The target is a bacterial resolvase/invertase-type recombinase catalytic domain-containing protein.

Target sequence: MLRLAVYARVNSDDQAERGTIENQLEFACKYADLHQLEIVKWYKDDGVTGTILLEARPAGRELLQDAKNGTIDLLLIYRLDRLGRSARIILNSVHDLESDGVKIRSMTEPFDTGDPSGRFLLTILAGVADLERETILERLWYGANRAARSGKWLGGIVPVWLPRRQ

Starting minibinder sequence: PPPTPAEQAEYNRIVALALEFLKGLLKIFTGNDEAADAFIRRLSRIAEGYSTTEDFADTAIRETKAFLRRNQ

Computed backbone of the complex, before any changes:
Amino acid sequence: MLRLAVYARVNSDDQAERGTIENQLEFACKYADLHQLEIVKWYKDDGVTGTILLEARPAGRELLQDAKNGTIDLLLIYRLDRLGRSARIILNSVHDLESDGVKIRSMTEPFDTGDPSGRFLLTILAGVADLERETILERLWYGANRAARSGKWLGGIVPVWLPRRQ
Amino acid sequence: PPPTPAEQAEYNRIVALALEFLKGLLKIFTGNDEAADAFIRRLSRIAEGYSTTEDFADTAIRETKAFLRRNQ
Repeated sequence: MLRLAVYARVNSDDQAERGTIENQLEFACKYADLHQLEIVKWYKDDGVTGTILLEARPAGRELLQDAKNGTIDLLLIYRLDRLGRSARIILNSVHDLESDGVKIRSMTEPFDTGDPSGRFLLTILAGVADLERETILERLWYGANRAARSGKWLGGIVPVWLPRRQ
Repeated sequence: PPPTPAEQAEYNRIVALALEFLKGLLKIFTGNDEAADAFIRRLSRIAEGYSTTEDFADTAIRETKAFLRRNQ
């Protein structure tokens, strides 16, 4: 049985945001009904910016913990920007979820980590993230020094698809 | 050896989907929809010169980096 979860996020600036949490959840319900899937859990970060790591968001942190515990097979998101607003944040989110066996699918965009097109996109994003290599290395260093933020980085070594070479 | 028609069709499918998705991300990263649309049209034409994502990857990365530098 496929264990399906939904992650929804909106910024605190309601005047600029067109989608509400409720709109994303309603879309997910219709998607699940169409595919005859059952949503087992909802993760909602209302009024949370996409410029911080998923682990720094209240529901994002819970999502990552549940993924680590092996309770989720597939994560639905409305759009990829619900995971983050930069290549680095998106790649970190995808890496953290995928390393715990969670596939990711956008309901409104042709992104699916289970397809070769999704894998090719991730290759491009990894190369682009190299532009900010110093920032990525700094975050890994801070992550290792903060036990409360432990997770795949402390236990799983730096991901091979991130640029960390000499 | 030259690609079979089936191999070329699969490459074309993979690239089309990935670049359409990349377009959406570039709009988010830059806030400039018209620039992202134009860039992806150009990158798609460049992709026609390749038959595997492995061969196209370095060019796709280089061009995307250059686009982001110009449109920050």

Every structure and binding outcome here is predicted by computation, and none is measured.

Q: How do the binder mutations F29Y and T53S affect the thermodynamic favourability of binding?

A: It is predicted to be essentially unaffected, so the starting design remains the incumbent, the best design so far and the parent of the next mutant. In binder helix 1, F29 rests against target R85, S86, A87 and I90, whereas the more polar Y29 finds no steady partner. In helix 3, S53 meets target F120 as threonine does.

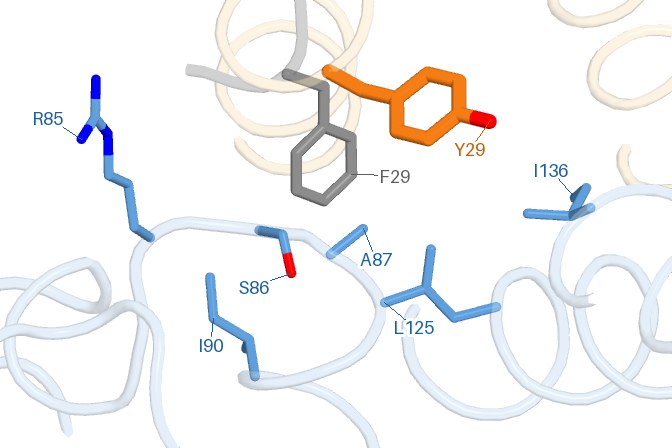
F29Y beside target R85, S86, A87 and I90, with the old side chain gray, the new one orange and target residues blue. Each close-up shows one of several predicted models, with close polar atoms joined by dashes; only those that persist from model to model count as bonds in the text.

Q: True or false: I14L with I61L makes this a weaker binder of the target.

A: True, it is predicted to become far weaker. Binder position 14 keeps target S117 but loses P116, and position 61 keeps target G127 but loses I124. The salt bridge from binder R13 to target D115 also disappears. Leucine and isoleucine are similarly hydrophobic, so side-chain shape may matter at one or both sites.

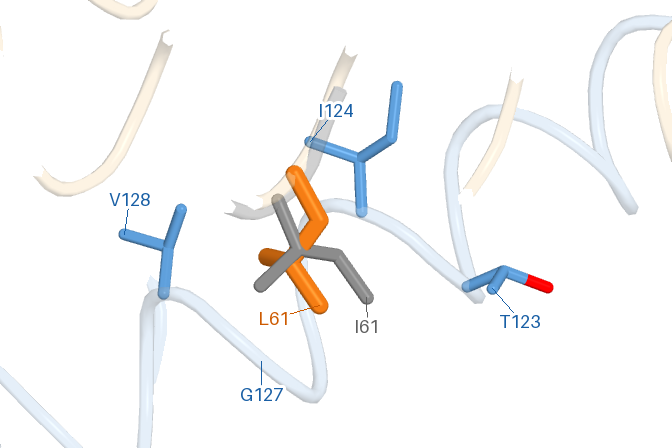
I61L near target T123, I124, G127 and V128.

Q: Could you assess whether F29Y with A57W makes a better or a worse binder?

A: A far worse binder, by prediction. Binder A57 only grazes target F120 and T123, while W57 lies against target P116, S117 and F120. The pose shifts, Y29 moves to target L131, R133 and I136, and binder R13 loses its salt bridge. The bulky tryptophan may be competing for the surface that binder helix 1 uses.

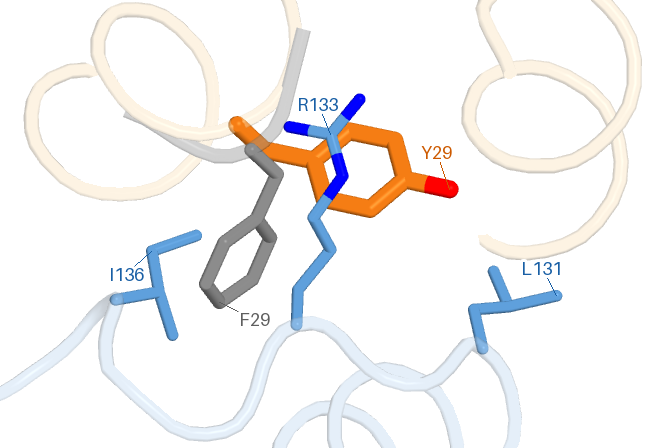
F29Y with target L131, R133 and I136, the old binder overlaid on the new pose.

Q: What happens to the favourability of binding with I61L and K65N?

A: It is predicted to go down. Binder L61 stays on target G127 and trades I124 for V128. N65 retains lysine's contacts with target V128 and L131, though it is shorter and uncharged. Farther away, binder I28 leaves target D81. Either mutation could be responsible.

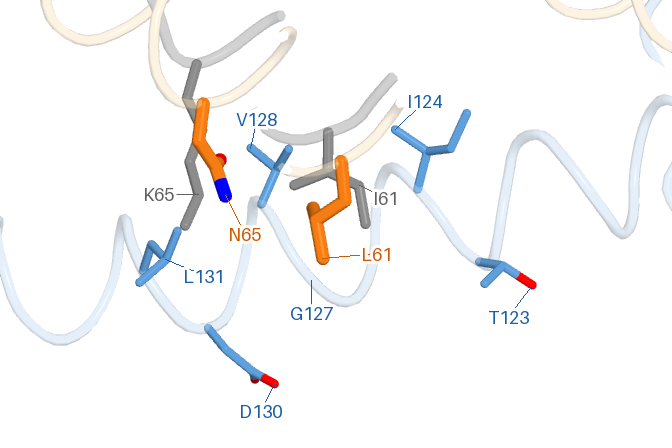
K65N and I61L near target I124, G127, V128 and L131.

Q: True or false: A18P, T53N and K65N together weaken binding.

A: True, predicted binding is weaker. Binder A18 sits against target F120 and L121, and proline exchanges L121 for target S117. N53 keeps target F120, N65 loses target V128, and binder R13 parts from target D115. Proline lacks the backbone NH that helical hydrogen bonding needs and may distort helix 1, although its effect is not isolated.

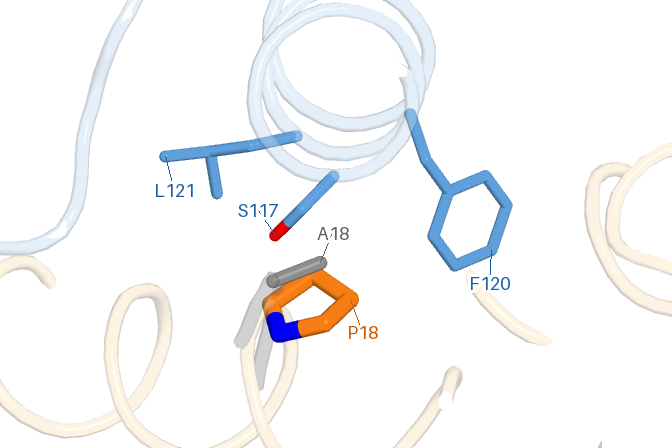
A18P beside target S117, F120 and L121.

Q: Do L17Y and I61E turn the incumbent into a better or a worse binder?

A: A worse binder, as modelled. Binder Y17 preserves leucine's contacts with target P110 and S117. E61 keeps target G127 but loses I124, and binder L25 loses target L121. A charged carboxylate plausibly suits the nonpolar surface near position 61 poorly, though the tyrosine may contribute too.

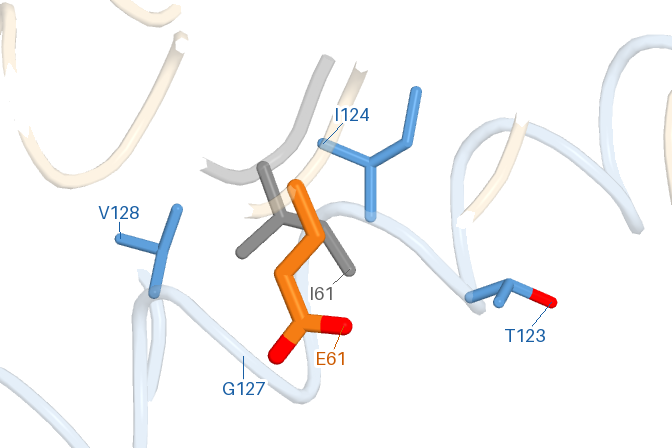
I61E near target T123, I124, G127 and V128.

Q: How is the favourability of binding affected by F56L and R69P?

A: It is computed to stay about the same, and neither mutation is kept. Binder L56 reaches target F120 as phenylalanine does, suggesting that this contact needs no aromatic ring on the binder's side. R69 only brushes target L131, and P69 has no steady contact. A proline this near the binder's end may disturb little of the helix.

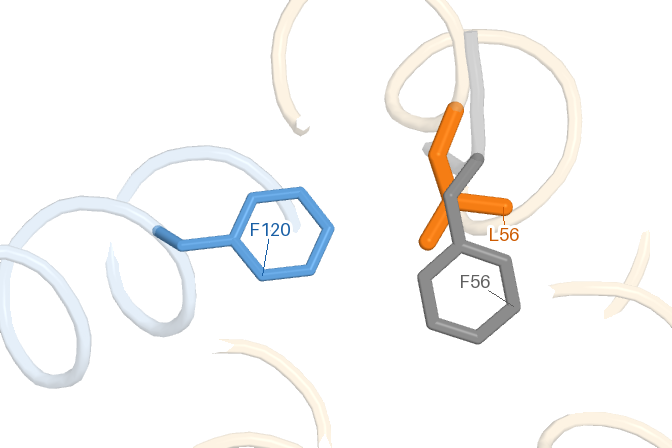
F56L beside target F120.

Q: True or false: I14L, F21M and F29H produce a weaker binder.

A: False; predicted binding barely shifts, and the incumbent stays. Binder M21 covers the same target residues as F21, namely L80, E109, P110, F111 and L121. L14 holds both target P116 and S117 this time, so leucine can be accommodated there. H29 merely skims target R85, S86 and E132, again suggesting that the packing of binder F29 is dispensable.

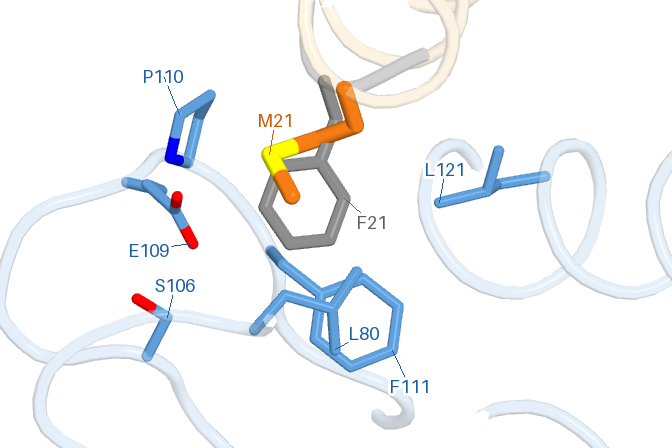
F21M among target L80, E109, P110, F111 and L121.

Q: Would you judge the mutant carrying I14A, I28L and K65R a better or a worse binder?

A: Neither; it is predicted to stay comparable and is not carried forward. Binder A14 still touches target P116 and S117, and L28 adds target R85 to D81. R65 keeps target V128 and L131 while gaining a salt bridge to D130 and a hydrogen bond to the G127 backbone. Such polar gains may be offset by the cost of shedding water, or by the smaller side chain at position 14.

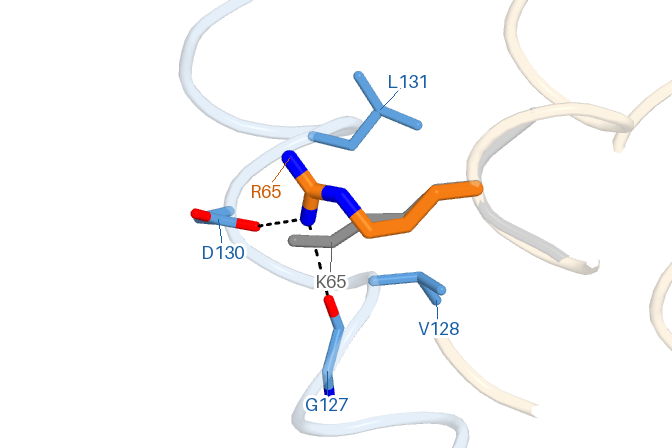
K65R with target G127, V128, D130 and L131, the old binder overlaid on the new pose.

Q: What do F21H and I61V do to the favourability of binding?

A: It is expected to be largely unaffected, leaving the incumbent in place. Binder H21 gives up target L80 and P110, keeps F111 and L121, and hydrogen-bonds to E109, so this site appears to accept a polar residue. V61 retains only target G127. Losing the contact with target I124 therefore does not always bring a net penalty.

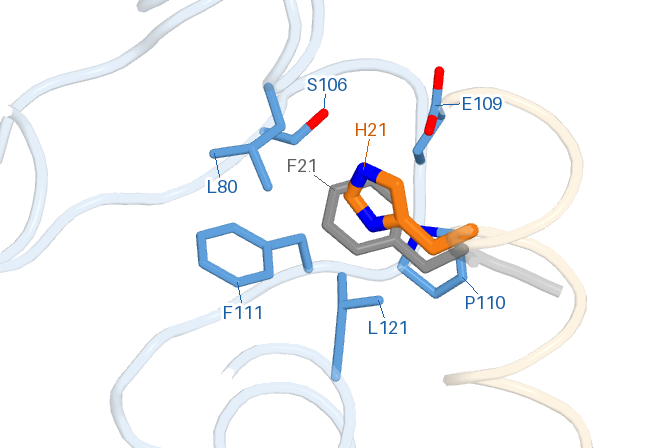
F21H among target L80, E109, P110, F111 and L121.

Q: True or false: F29L with T64V weakens binding to the target.

A: False; modelled binding hardly moves, and the pair is not kept. Binder L29 makes no lasting contact. V64, with a methyl in place of threonine's hydroxyl, touches target I124 as well as V128. Meanwhile binder L22 loses target I124, and binder L25 loses target L80 and L121, so gains and losses may cancel.

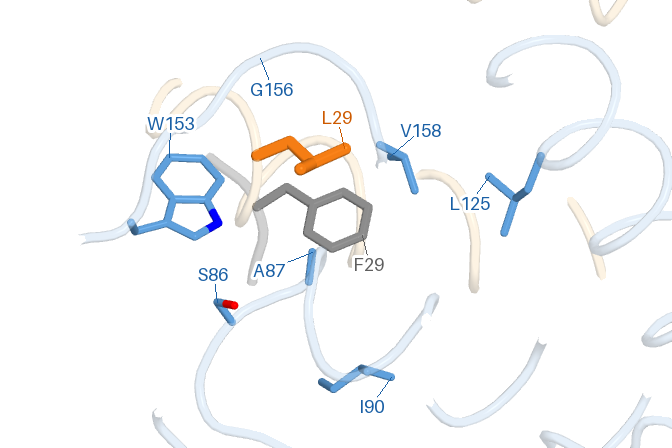
F29L near target S86, A87, I90 and L125.

Q: Could you assess whether A18W, L25V and A57S make a better or a worse binder?

A: A far worse binder is predicted, with no reliable pose from which to read contacts. In the incumbent, binder A18 fits against target F120 and L121, binder L25 reaches target L80, L121 and L125, and binder A57 lies near target F120 and T123. Tryptophan might crowd the first site and valine fall short at the second, but both ideas are conjecture.

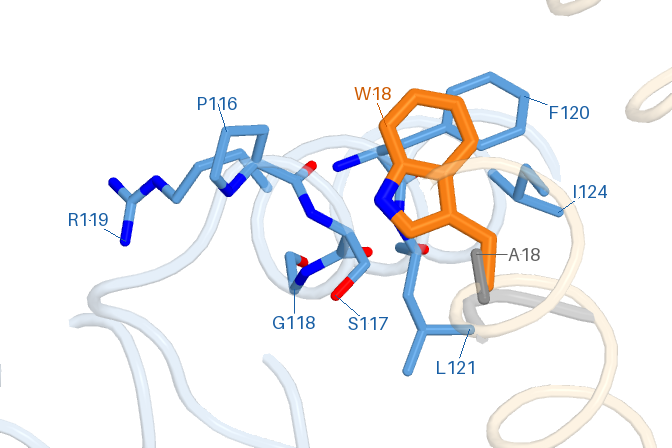
A18W near target S117, F120, L121 and I124, the mutant overlaid on the earlier design's pose.

Q: How does the favourability of binding respond to L17S, I28R and I61Y?

A: It goes down in the prediction. Binder S17 keeps only a faint touch on target P110, where leucine covers P110 and S117, and R28 lets go of target D81. In a shifted pose, Y61 leaves target I124, lies on A126 and G127 and hydrogen-bonds to D130. Binder L22 and L25 also lose hydrophobic contacts, which the new bond apparently cannot repay.

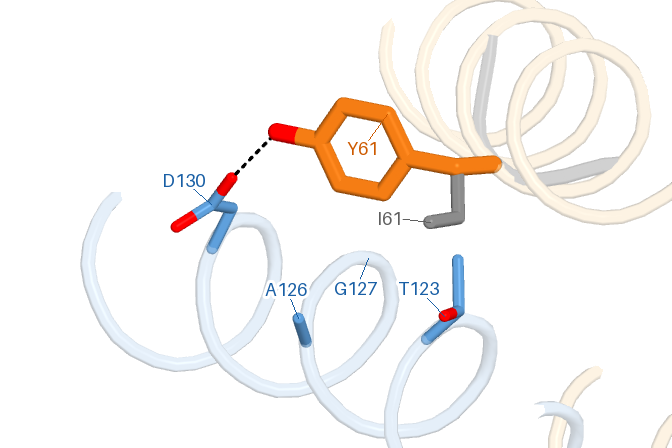
I61Y with target A126, G127 and D130, the old binder overlaid on the new pose.

Q: True or false: F21W and L25V make the binder weaker.

A: True, it is computed to bind more weakly. The pose shifts, with binder W21 losing target L80 and E109 and picking up G118. V25 leaves target L80, L121 and L125 for W161, and the salt bridge from binder R13 breaks. Enlarging one side chain while shortening its neighbour a turn away may unseat helix 1.

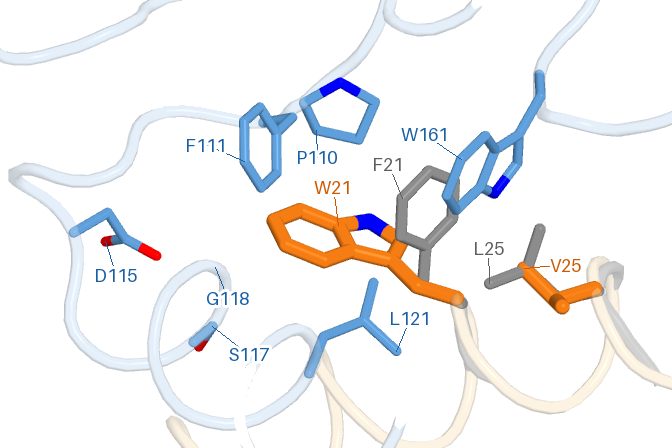
F21W and L25V with target P110, F111, G118, L121 and W161, the old binder overlaid on the new pose.

Q: Do F21H and A60G give a better or a worse binder?

A: A better binder is predicted, and this mutant becomes the incumbent. Binder H21 keeps target L80, E109, F111 and L121 but loses P110, while G60 only grazes target I124, on which alanine rests. These reduced contacts do not explain the gain. F21H gives a tie when paired with I61V, so the accompanying mutation seems to matter, and neither change can take sole credit.

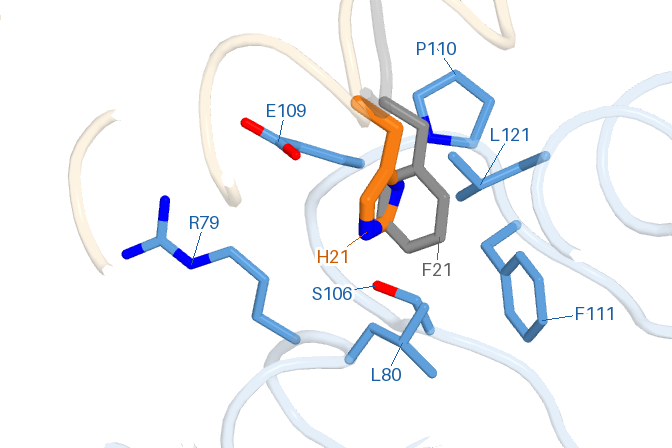
F21H beside target L80, E109, P110, F111 and L121.

Q: How do I14M, F29Y and L68V affect the new incumbent's favourability of binding?

A: It is predicted to fall sharply, and the mutant cannot be placed on the target with confidence. Before mutation, binder I14 and F29 sit toward opposite ends of helix 1, and binder L68 lightly touches target V128 and L131. With no new contacts to compare, the cause remains open.

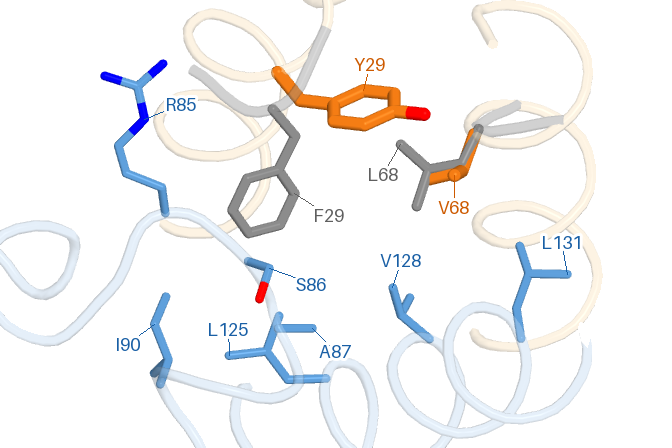
F29Y and L68V near target R85, A87, V128 and L131, the mutant overlaid on the earlier design's pose.

Q: True or false: L25H, K65H and R69W yield a weaker binder.

A: True, it is modelled as far weaker. Binder L25 touches target L80, D81 and L125, of which histidine keeps only L80. H65 loses target V128, and W69 moves from target L131 to T135 and R139. The pose shifts, taking binder I28 and F29 off target R85. A polar ring at position 25 may be a poor match for the target's leucines, although all three mutations could contribute.

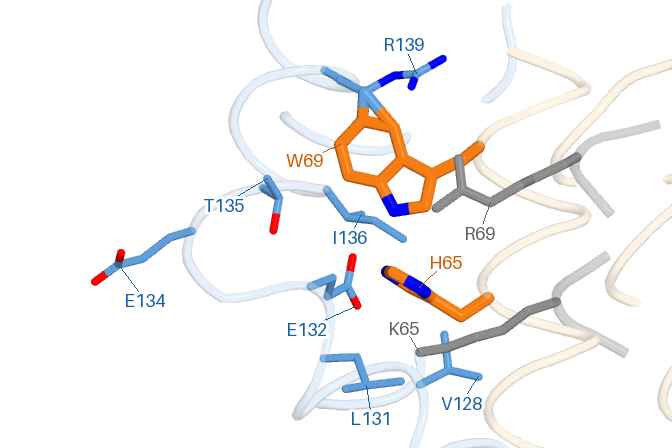
K65H and R69W near target V128, L131, T135 and R139.

Q: Would you expect H21S, A36V and G60A to make a better or a worse binder?

A: A far better binder, by prediction, and it becomes the incumbent. Binder S21 only skims the patch of target L80, E109, F111 and L121 that histidine occupies, while neighbouring binder E20 gains target P110. A60 restores packing against target I124. Position 36, in helix 2, has no steady target contact before or after, so any effect is probably indirect. A small residue at 21 may let helix 1 settle more comfortably, but no mutant tests this alone.

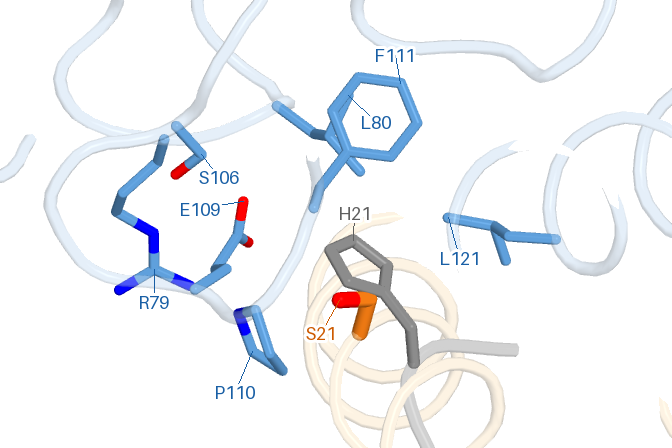
H21S among target L80, E109, P110, F111 and L121.

Q: What effect do L19F and S21N have on the favourability of binding?

A: It is predicted to go down, so the incumbent stands. Binder position 19 stays peripheral, with phenylalanine brushing target F120 as well as I124. N21 presses more closely than serine on target P110, F111 and L121, and binder I14 and L25 gain target F120 and L121, respectively. The added contacts leave the decline unexplained.

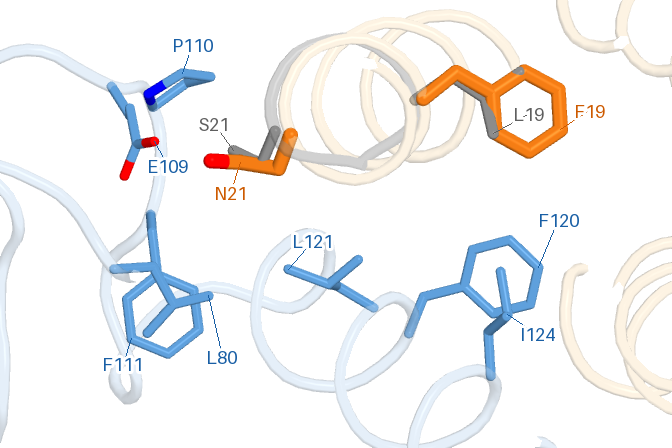
S21N and L19F near target P110, F111, F120, L121 and I124.

The best design overall is: PPPTPAEQAEYNRIVALALESLKGLLKIFTGNDEAVDAFIRRLSRIAEGYSTTEDFADTAIRETKAFLRRNQ

It differs from the start by F21S and A36V, position 60 having returned to alanine. It is predicted to bind far better than the starting design, with a confidently modelled interface.

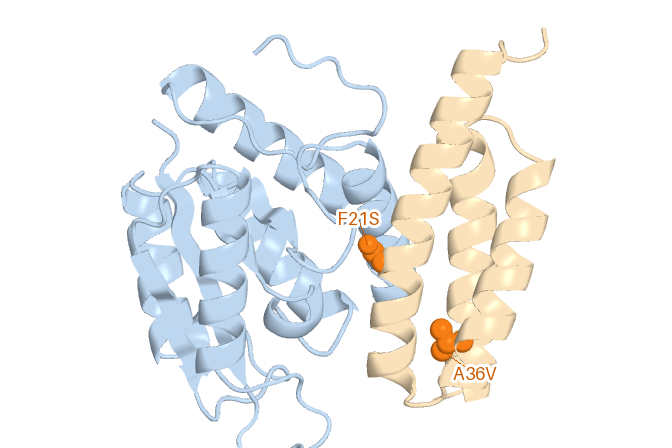
The whole final complex, with the target pale blue, the binder pale orange and the side chains from F21S and A36V as orange spheres.

The predictions favour a binder that lays helices 1 and 3 along the hydrophobic face formed by target F120, L121, I124, L125 and V128. On helix 1, this means a small A18 and aliphatic L22 and L25, the last also reaching target L80 and I90. Nonpolar binder I14 and L17 cover target P116, S117 and P110, while binder R13 pairs with target D115. On helix 3, binder T53 and F56 meet target F120, and compact A60, branched I61, T64 and L68 follow the surface from target I124 to V128. At the edge, binder D58 and K65 form salt bridges with target R133 and D130, respectively.

Serine at binder position 21 is favoured in combination with valine at 36, even though larger residues at 21 touch more of the target. Binder F29 lies on target R85, S86 and A87, but its packing can be lost at little predicted cost. The predictions disfavour mutants that put proline or tryptophan at binder position 18, replace L17, L25 or A57, or put leucine, glutamate or tyrosine at 61, although each change is seen only alongside others. They also disfavour every mutant that shifts the pose or breaks the salt bridge from binder R13, whatever new contacts it gains.